A surface built largely from loops poses a mixed chemical problem: a binder has to cover exposed hydrophobic side chains, find partners for backbone polar groups and accommodate nearby charges. The target here was such a surface on an NADPH-dependent oxidoreductase from Arachnia propionica, and the binder was a 69-residue helical miniprotein. All structures and binding outcomes below came from computation, not from experiment.

Target sequence: MRIGIIEGATRPGSNTSVVTRWVLEQVPEGVEVVHLPLTEHVLPLFNWEKHPMAAGRQYPTEAIQAWADAVNDCDGFVFVVPEYNHGIPGGLKNAIDWLGSELWGKASAFVGVGADSGVRAVEQLRLVLANFNQYSIRSQVSLSIFRDIADGAVQASDQKSKDLAGLFEELTATVAKLKG

Starting binder: SRFLREMIDKAIEMFAEVDAELDGDSSSDERRARLEEGSEPLIEEFRGDSRYSDRDIEEVTLYFALALQ

In silico complex, binder last:
């Protein structure tokens, strides 16, 4: 199975990049991952007259096509999500707005990052992904920029590391059920 | 299930085939009508195939409803 680690920040040098590195270091043995940083998938604001769910996976630019193909190749996702103004980043919402079948009926897990550990952004993202009939797992990791990040690194407590391991266990079990 | 992905992939192929048949002058309403027209026989094909569960067919039917709104 292939898991997409979506780095949801659109700003360079963010705490989201620090958290994403920590997540990538904790990937269980035998799980293939692909790192999908939104800073490397620069998309136009969604302005298409075609509905992406009815688009035949044929998109108007190479950038959008590459993003859609990368998402389509994943069986499940971990979203590393900063909270911008009590919601998800506009760029993350926009990247999702370009997609259809690439997300449909797949599994997702969440790692929230922020002053209040990104919990509002994660709840908003769960609502957004519900439109794609996603199996969003209940387990999540919530990291406070004040308590859990210092000196450019995640200062992971034993409990946060266990929570991430449990997140991956639940996610991979869900993906396995969906595949077969 | 993998059967859900298979049915979605077939829907996507039908959408691509419709777009290949339309010219650049076709309206959004004409495109939608052609996609709706193609979806009904495809759903009936799925219902006739014992590999596909009623639940999976309901999920694909929901996909069509959302895609064509």
């Amino acid at each position: 199975m292939r898991i997409g680690i979506i780095e949801g920040a659109t700003r360079p040098g963010s705490n989201t990049s620090v958290v994403t590195r920590w997540v990538l270091e904790q990937v269980p043995e035998g799980v293939e991952v692909v790192h999908l940083p939104l800073t490397e998938h620069v998309l136009p604001l969604f302005n298409w007259e075609k509905h992406p769910m009815a688009a035949g996976r044929q998109y108007p630019t190479e950038a959008i096509q590459a993003w859609a193909d990368a998402v389509n190749d994943c069986d499940g996702f971990v979203f590393v999500v900063p909270e911008y103004n009590h919601g998800i980043p506009g760029g993350l919402k926009n990247a999702i707005d370009w997609l259809g079948s690439e997300l449909w009926g797949k599994a997702s897990a969440f790692v929230g990052v922020g002053a209040d550990s990104g919990v509002r952004a994660v709840e908003q993202l769960r609502l957004v992904l519900a439109n794609f009939n996603q199996y969003s797992i209940r387990s999540q990791v919530s990291l406070s920029i004040f308590r859990d990040i210092a000196d450019g690194a995640v200062q992971a407590s034993d409990q946060k590391s266990k929570d991430l391991a449990g997140l991956f266990e639940e996610l991979t079990a869900t993906v396995a059920k969906l595949k077969g | 299930s993998r059967f859900l992905r298979e049915m979605i992939d077939k829907a996507i192929e039908m959408f691509a085939e419709v777009d290949a048949e339309l010219d650049g002058d076709s309206s959004s309403d004409e495109r939608r009508a052609r996609l709706e027209e193609g979806s009904e026989p495809l759903i009936e094909e799925f219902r006739g195939d014992s590999r596909y569960s009623d639940r999976d067919i309901e999920e694909v039917t929901l996909y069509f409803a959302l895609a064509l709104q």

In the starting model, binder helices 1 and 3 lay against the target's M53, A54 and W104, with the basic target residues K50, R57 and K106 nearby. Each trial was compared with the reference, meaning the best design up to that point, initially the starting binder.

## Trial 1: position 63

In the Y63->M variant, the binder's predicted hold on the target was weaker. The helix 3 tyrosine had rested against target M53, S101 and W104 and hydrogen-bonded to the backbone of M53 and S101. Methionine still touched M53 and W104 but lacked those bonds, and binder L66 lost its contacts with target H51 and M53. This pocket probably suited a ring with a polar tip.

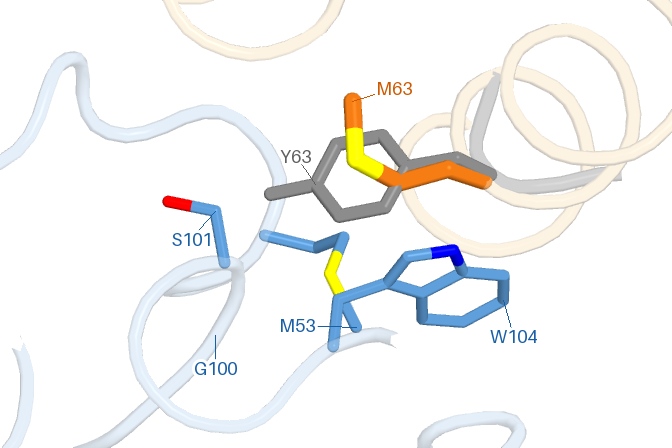
Y63->M beside target M53, G100, S101 and W104, with the old side chain in gray, the new one in orange and target residues in blue. Only one of the repeated predictions is pictured each time, with dashes for its possible hydrogen bonds; a bond that most other predictions lack is treated as absent in the text.

## Trial 2: position 61

When introduced into this binder, T61->K had essentially no effect on predicted binding. Neither side chain at this helix 3 position made lasting contact with the target, which probably explained the tolerance. The reference kept threonine.

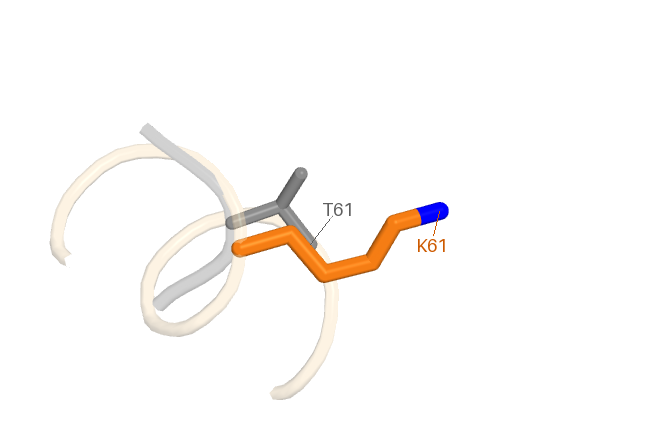
T61->K, with no target residue near enough to be drawn.

## Trial 3: position 67

A67->L appeared to impair predicted binding severely. The helix 3 alanine had sat against target M53 and A54, whereas the leucine variant could not be placed reliably on the target. A space that fitted a methyl group may have had no room for a branched chain.

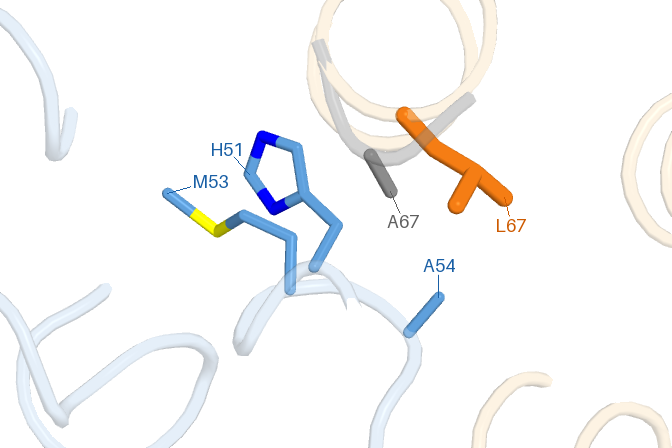
A67->L with target H51, M53 and A54.

## Trial 4: positions 19 and 63

With D19->Y and Y63->F in place, the target was predicted to be engaged worse than by the reference. The edits removed both the helix 1 carboxylate that paired with target K50 and the hydroxyl available to the target's M53 and S101 backbone. The resulting complex was too uncertain to interpret, and either edit could have been responsible.

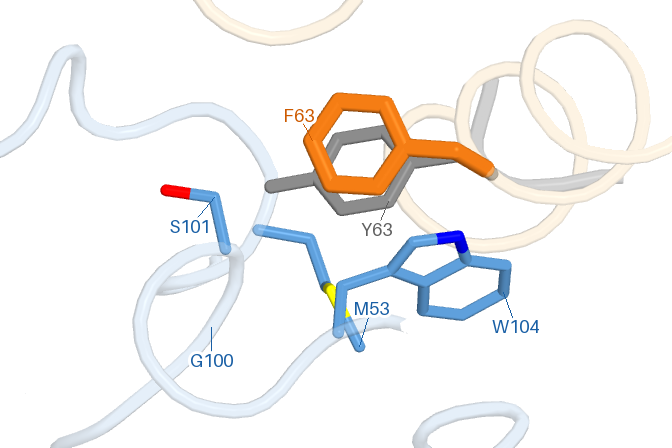
Y63->F with target M53, G100, S101 and W104.

## Trial 5: positions 1 and 59

S1->Y and E59->M, applied together, yielded a binder predicted to be looser. The terminal serine had formed a backbone-to-backbone hydrogen bond with target L178, and the helix 3 glutamate had hydrogen-bonded to target N133. The new residues merely leaned on those same partners. Trading hydrogen bonds for nonpolar contact seemed unprofitable, though the cost could not be divided between the edits.

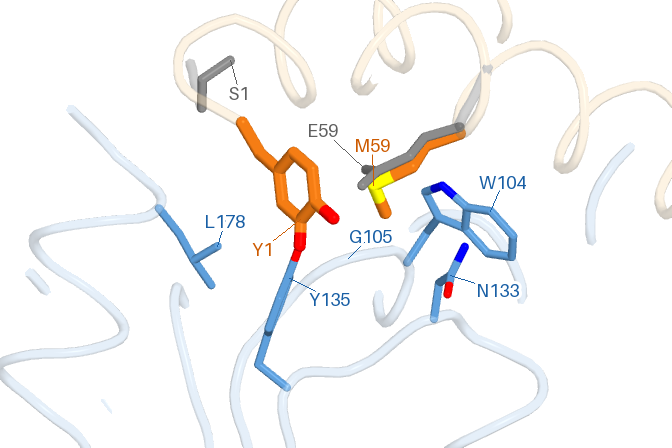
E59->M and S1->Y with target W104, G105, N133, Y135 and L178.

## Trial 6: positions 35 and 66

The main point about L35->R with L66->E was that the pair weakened the predicted interaction. Binder L35, in helix 2, had only grazed target A54, while L66, in helix 3, had covered target M53 and W104 and bonded through its backbone to H51. No dependable binding geometry emerged. A carboxylate against that hydrophobic patch was a plausible liability, but the arginine could also have contributed.

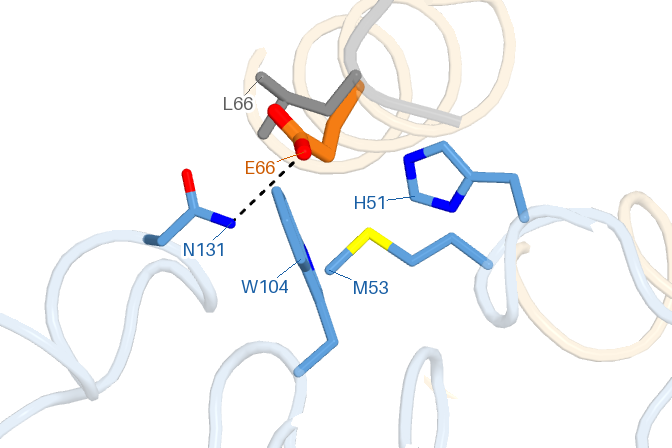
L66->E with target H51, M53, W104 and N131.

## Trial 7: position 1

In the S1->I variant, the modelled hold on the target was weaker. The backbone hydrogen bond to target L178 disappeared, and isoleucine only brushed K179. Tyrosine had lost the same bond, suggesting that bulky residues positioned the binder's terminus less favorably.

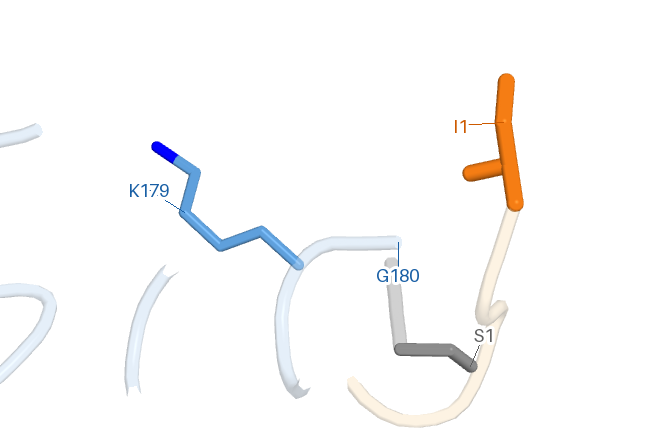
S1->I near target K179 and G180, with the old binder superimposed on the new pose.

## Trial 8: positions 19 and 59

Introduced together, D19->Q and E59->N improved predicted binding, and this design became the reference. Glutamine gave up the salt bridge to target K50, instead lying against that lysine and hydrogen-bonding to the A54 backbone. Asparagine kept the bond to target N133 and added one to W104. Binder F15 also reached target M53, while binder R31 lost its contacts with A54 and the like-charged K50. Neutral amides, able to both donate and accept hydrogen bonds, may have suited these sites better than acids, though neither edit was tested alone.

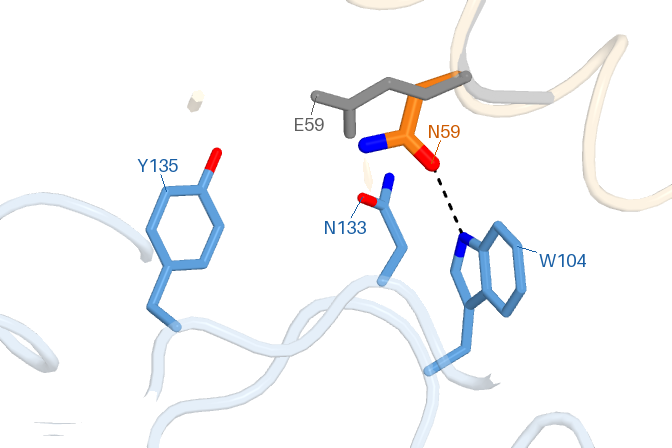
E59->N with target W104, N133 and Y135.

## Trial 9: positions 19, 62 and 66

Q19->K, L62->F and L66->A appeared to damage predicted binding badly, leaving no trustworthy model of the complex. Lysine brought positive charge to a position beside target K50, phenylalanine enlarged a side chain already touching target W104, and alanine shortened the one covering M53 and W104. Repulsion, crowding and lost burial were all possible causes.

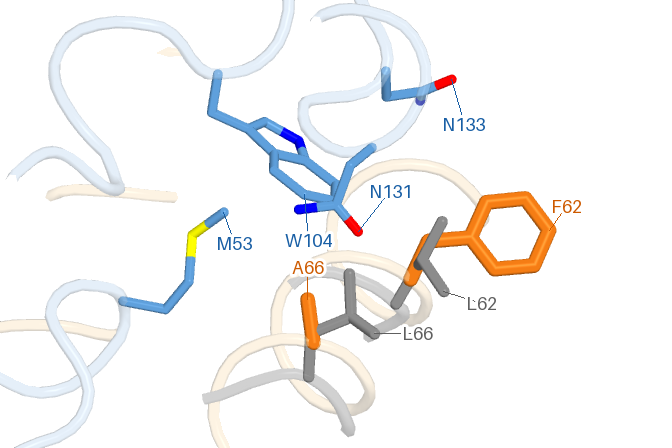
L66->A and L62->F with target M53, W104, N131 and N133.

## Trial 10: positions 35, 63 and 66

With L35->T, Y63->N and L66->M in place, predicted engagement was far worse than for the reference, and the binder's placement was uncertain. Asparagine probably could not match the tyrosine's reach across target M53, S101 and W104. That reading agreed with trial 1, but the accompanying changes near target A54 and on the M53 and W104 patch prevented a firm attribution.

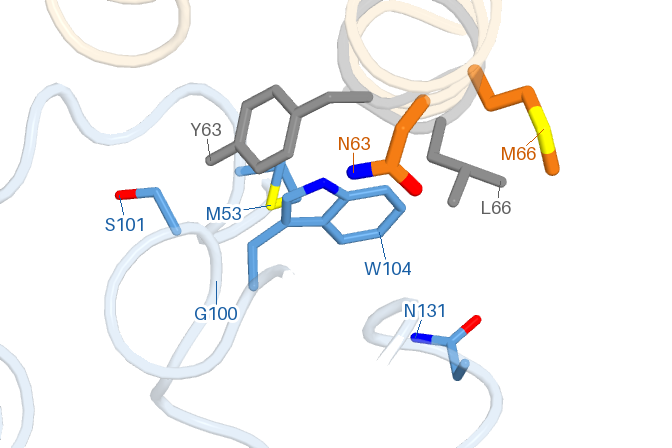
Y63->N and L66->M with target M53, G100, S101, W104 and N131.

## Trial 11: position 15

F15->E yielded a looser binder in the prediction. The helix 1 phenylalanine had lain against target M53 and A54. Glutamate kept A54 and found a hydrogen bond to the target's G56 backbone, but lost M53. Binder Q19 also let go of target K50 and A54, and binder Y63 lost its bond to target S101. The new polar contact apparently did not repay these losses.

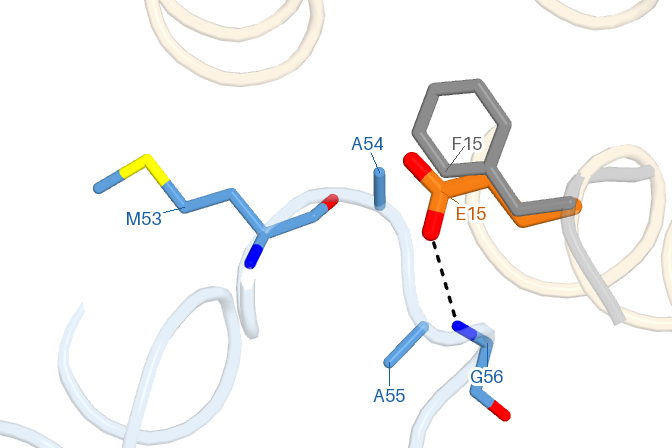
F15->E with target M53, A54, A55 and G56.

## Trial 12: position 12

The notable thing about I12->A was that it strengthened the computed interaction, making this design the reference. The helix 1 isoleucine had touched target G56, R57 and S101, whereas alanine touched only R57. Elsewhere, binder R2 gained a backbone bond to target L178, and binder R5 and I8 settled against target K106 and S101, respectively. Binder Y63 lost its bond to S101, and L66 lost contact with target M53. The smaller side chain may have let helix 1 seat more comfortably against the loop.

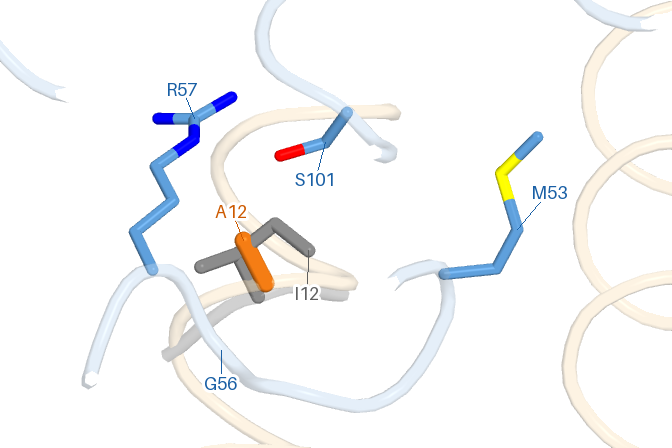
I12->A with target M53, G56, R57 and S101.

## Trial 13: positions 19 and 59

In the variant carrying Q19->N and N59->Q, the predicted hold was weaker. The shorter amide at 19 still bonded to the target's A54 backbone but no longer lay against K50. The longer one at 59 kept target N133 but lost W104. Binder R31 again approached the like-charged K50. Since both positions remained amides, reach seemed to matter at one or both.

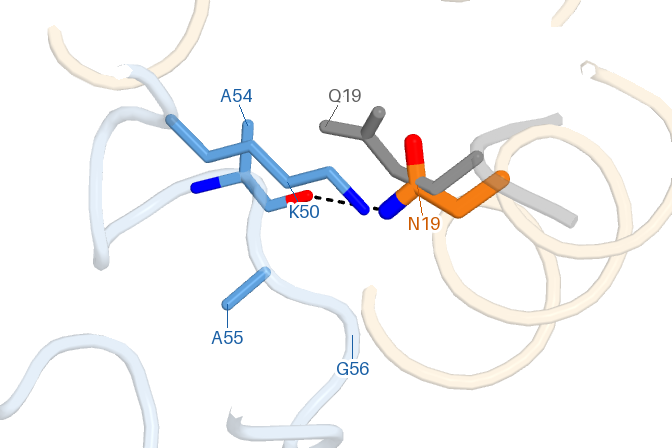
Q19->N with target K50, A54, A55 and G56.

## Trial 14: position 34

When introduced into the reference, R34->A left predicted binding about the same and was not carried forward. This helix 2 position had no persistent target contact with either residue. Binder F15 slipped off target M53 at no evident cost.

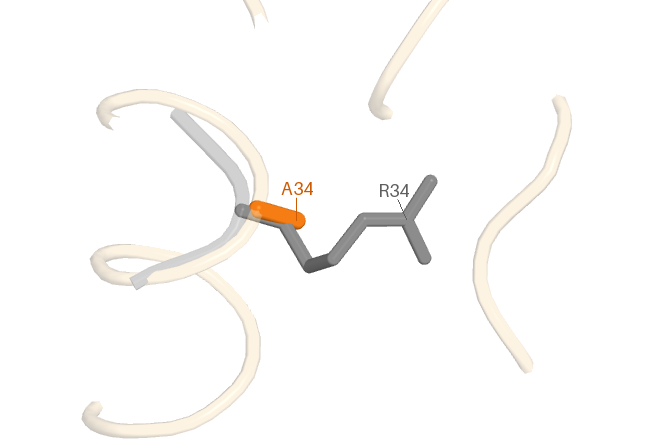
R34->A, with no target residue within drawing range.

## Trial 15: position 31

R31->W appeared to impair modelled binding. In the current reference, this helix 2 arginine formed a salt bridge with target E49 and lay against K50. Tryptophan touched K50 and A54 but could not replace the charge pair, and binder Q19 switched its hydrogen bond from the target's A54 backbone to K50. Either loss may have outweighed the added aromatic contact.

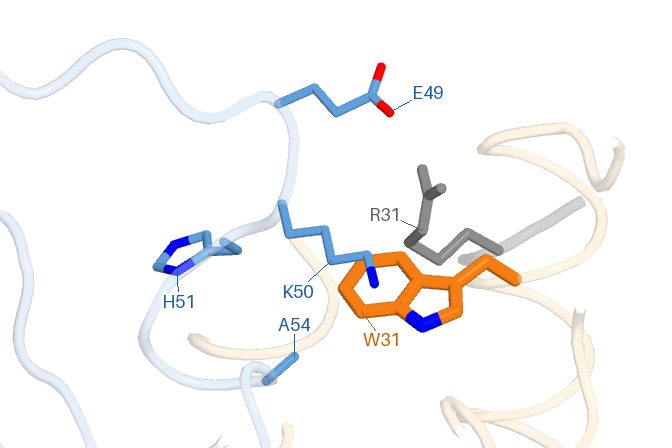
R31->W with target E49, K50, H51 and A54.

## Trial 16: positions 43, 65 and 66

With I43->L, A65->K and L66->V in place, the target was predicted to be engaged better than by the reference, and all three edits were kept. Positions 43 in helix 2 and 65 in helix 3 made no sustained target contact before or after. Valine preserved the backbone bond to target H51 and the contact with W104, and regained M53, although binder F15 lost M53. A compact hydrophobic residue may have fitted better, but indirect effects of the other edits could not be excluded.

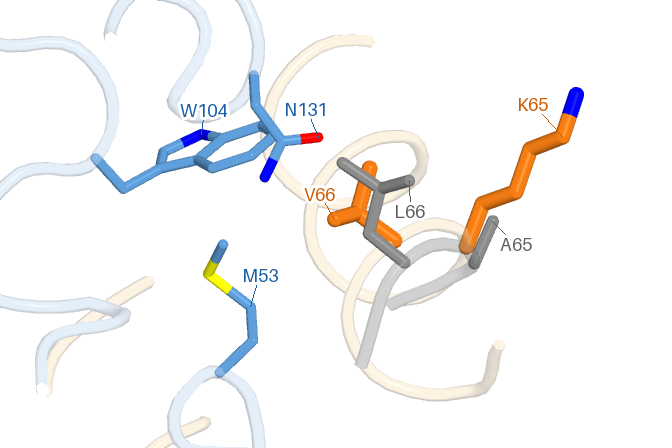
L66->V and A65->K with target M53, W104 and N131.

## What the target wanted

The best design came from trial 16 and carried I12->A, D19->Q, I43->L, E59->N, A65->K and L66->V. It was predicted to bind far better than the starting binder, with a confidently modelled interface.

Final binder: SRFLREMIDKAAEMFAEVQAELDGDSSSDERRARLEEGSEPLLEEFRGDSRYSDRDIENVTLYFKVALQ

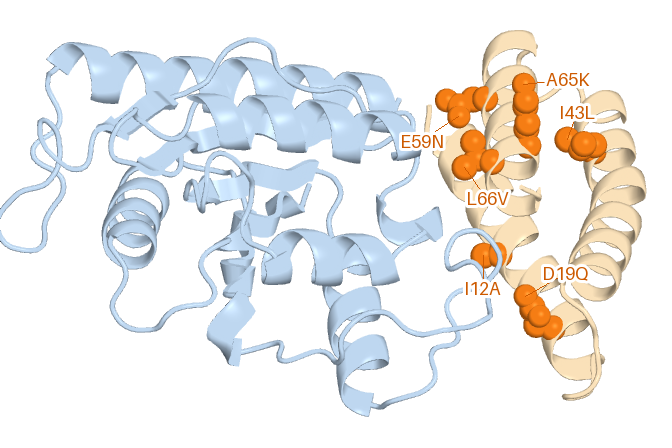
The final complex, with the target in pale blue, the binder in pale orange and side chains that differ from the start as orange spheres.

The predictions favored hydrophobic cover of target M53, A54 and W104, supplied by binder I8, F15, L62, Y63, V66 and A67. Tyrosine at 63 combined that cover with hydrogen bonding to the target backbone, while positions 12 and 67 did best with alanine.

Around this core, the models favored glutamine at 19 together with asparagine at 59, reaching target K50 and A54 on one side and W104 and N133 on the other. Serine at 1 and arginine at 31 fared better than their bulky replacements. Binder R5's bonds to the target's S101 and W104 backbone and binder D9's salt bridge to target R57 were present at both start and finish, but neither position was varied.

The predictions argued against extra bulk at 12 or 67, an acid at 15 and removal of the tyrosine at 63. More tentatively, because those edits came in combinations, they disfavored charge at 66 and lysine at 19 beside target K50.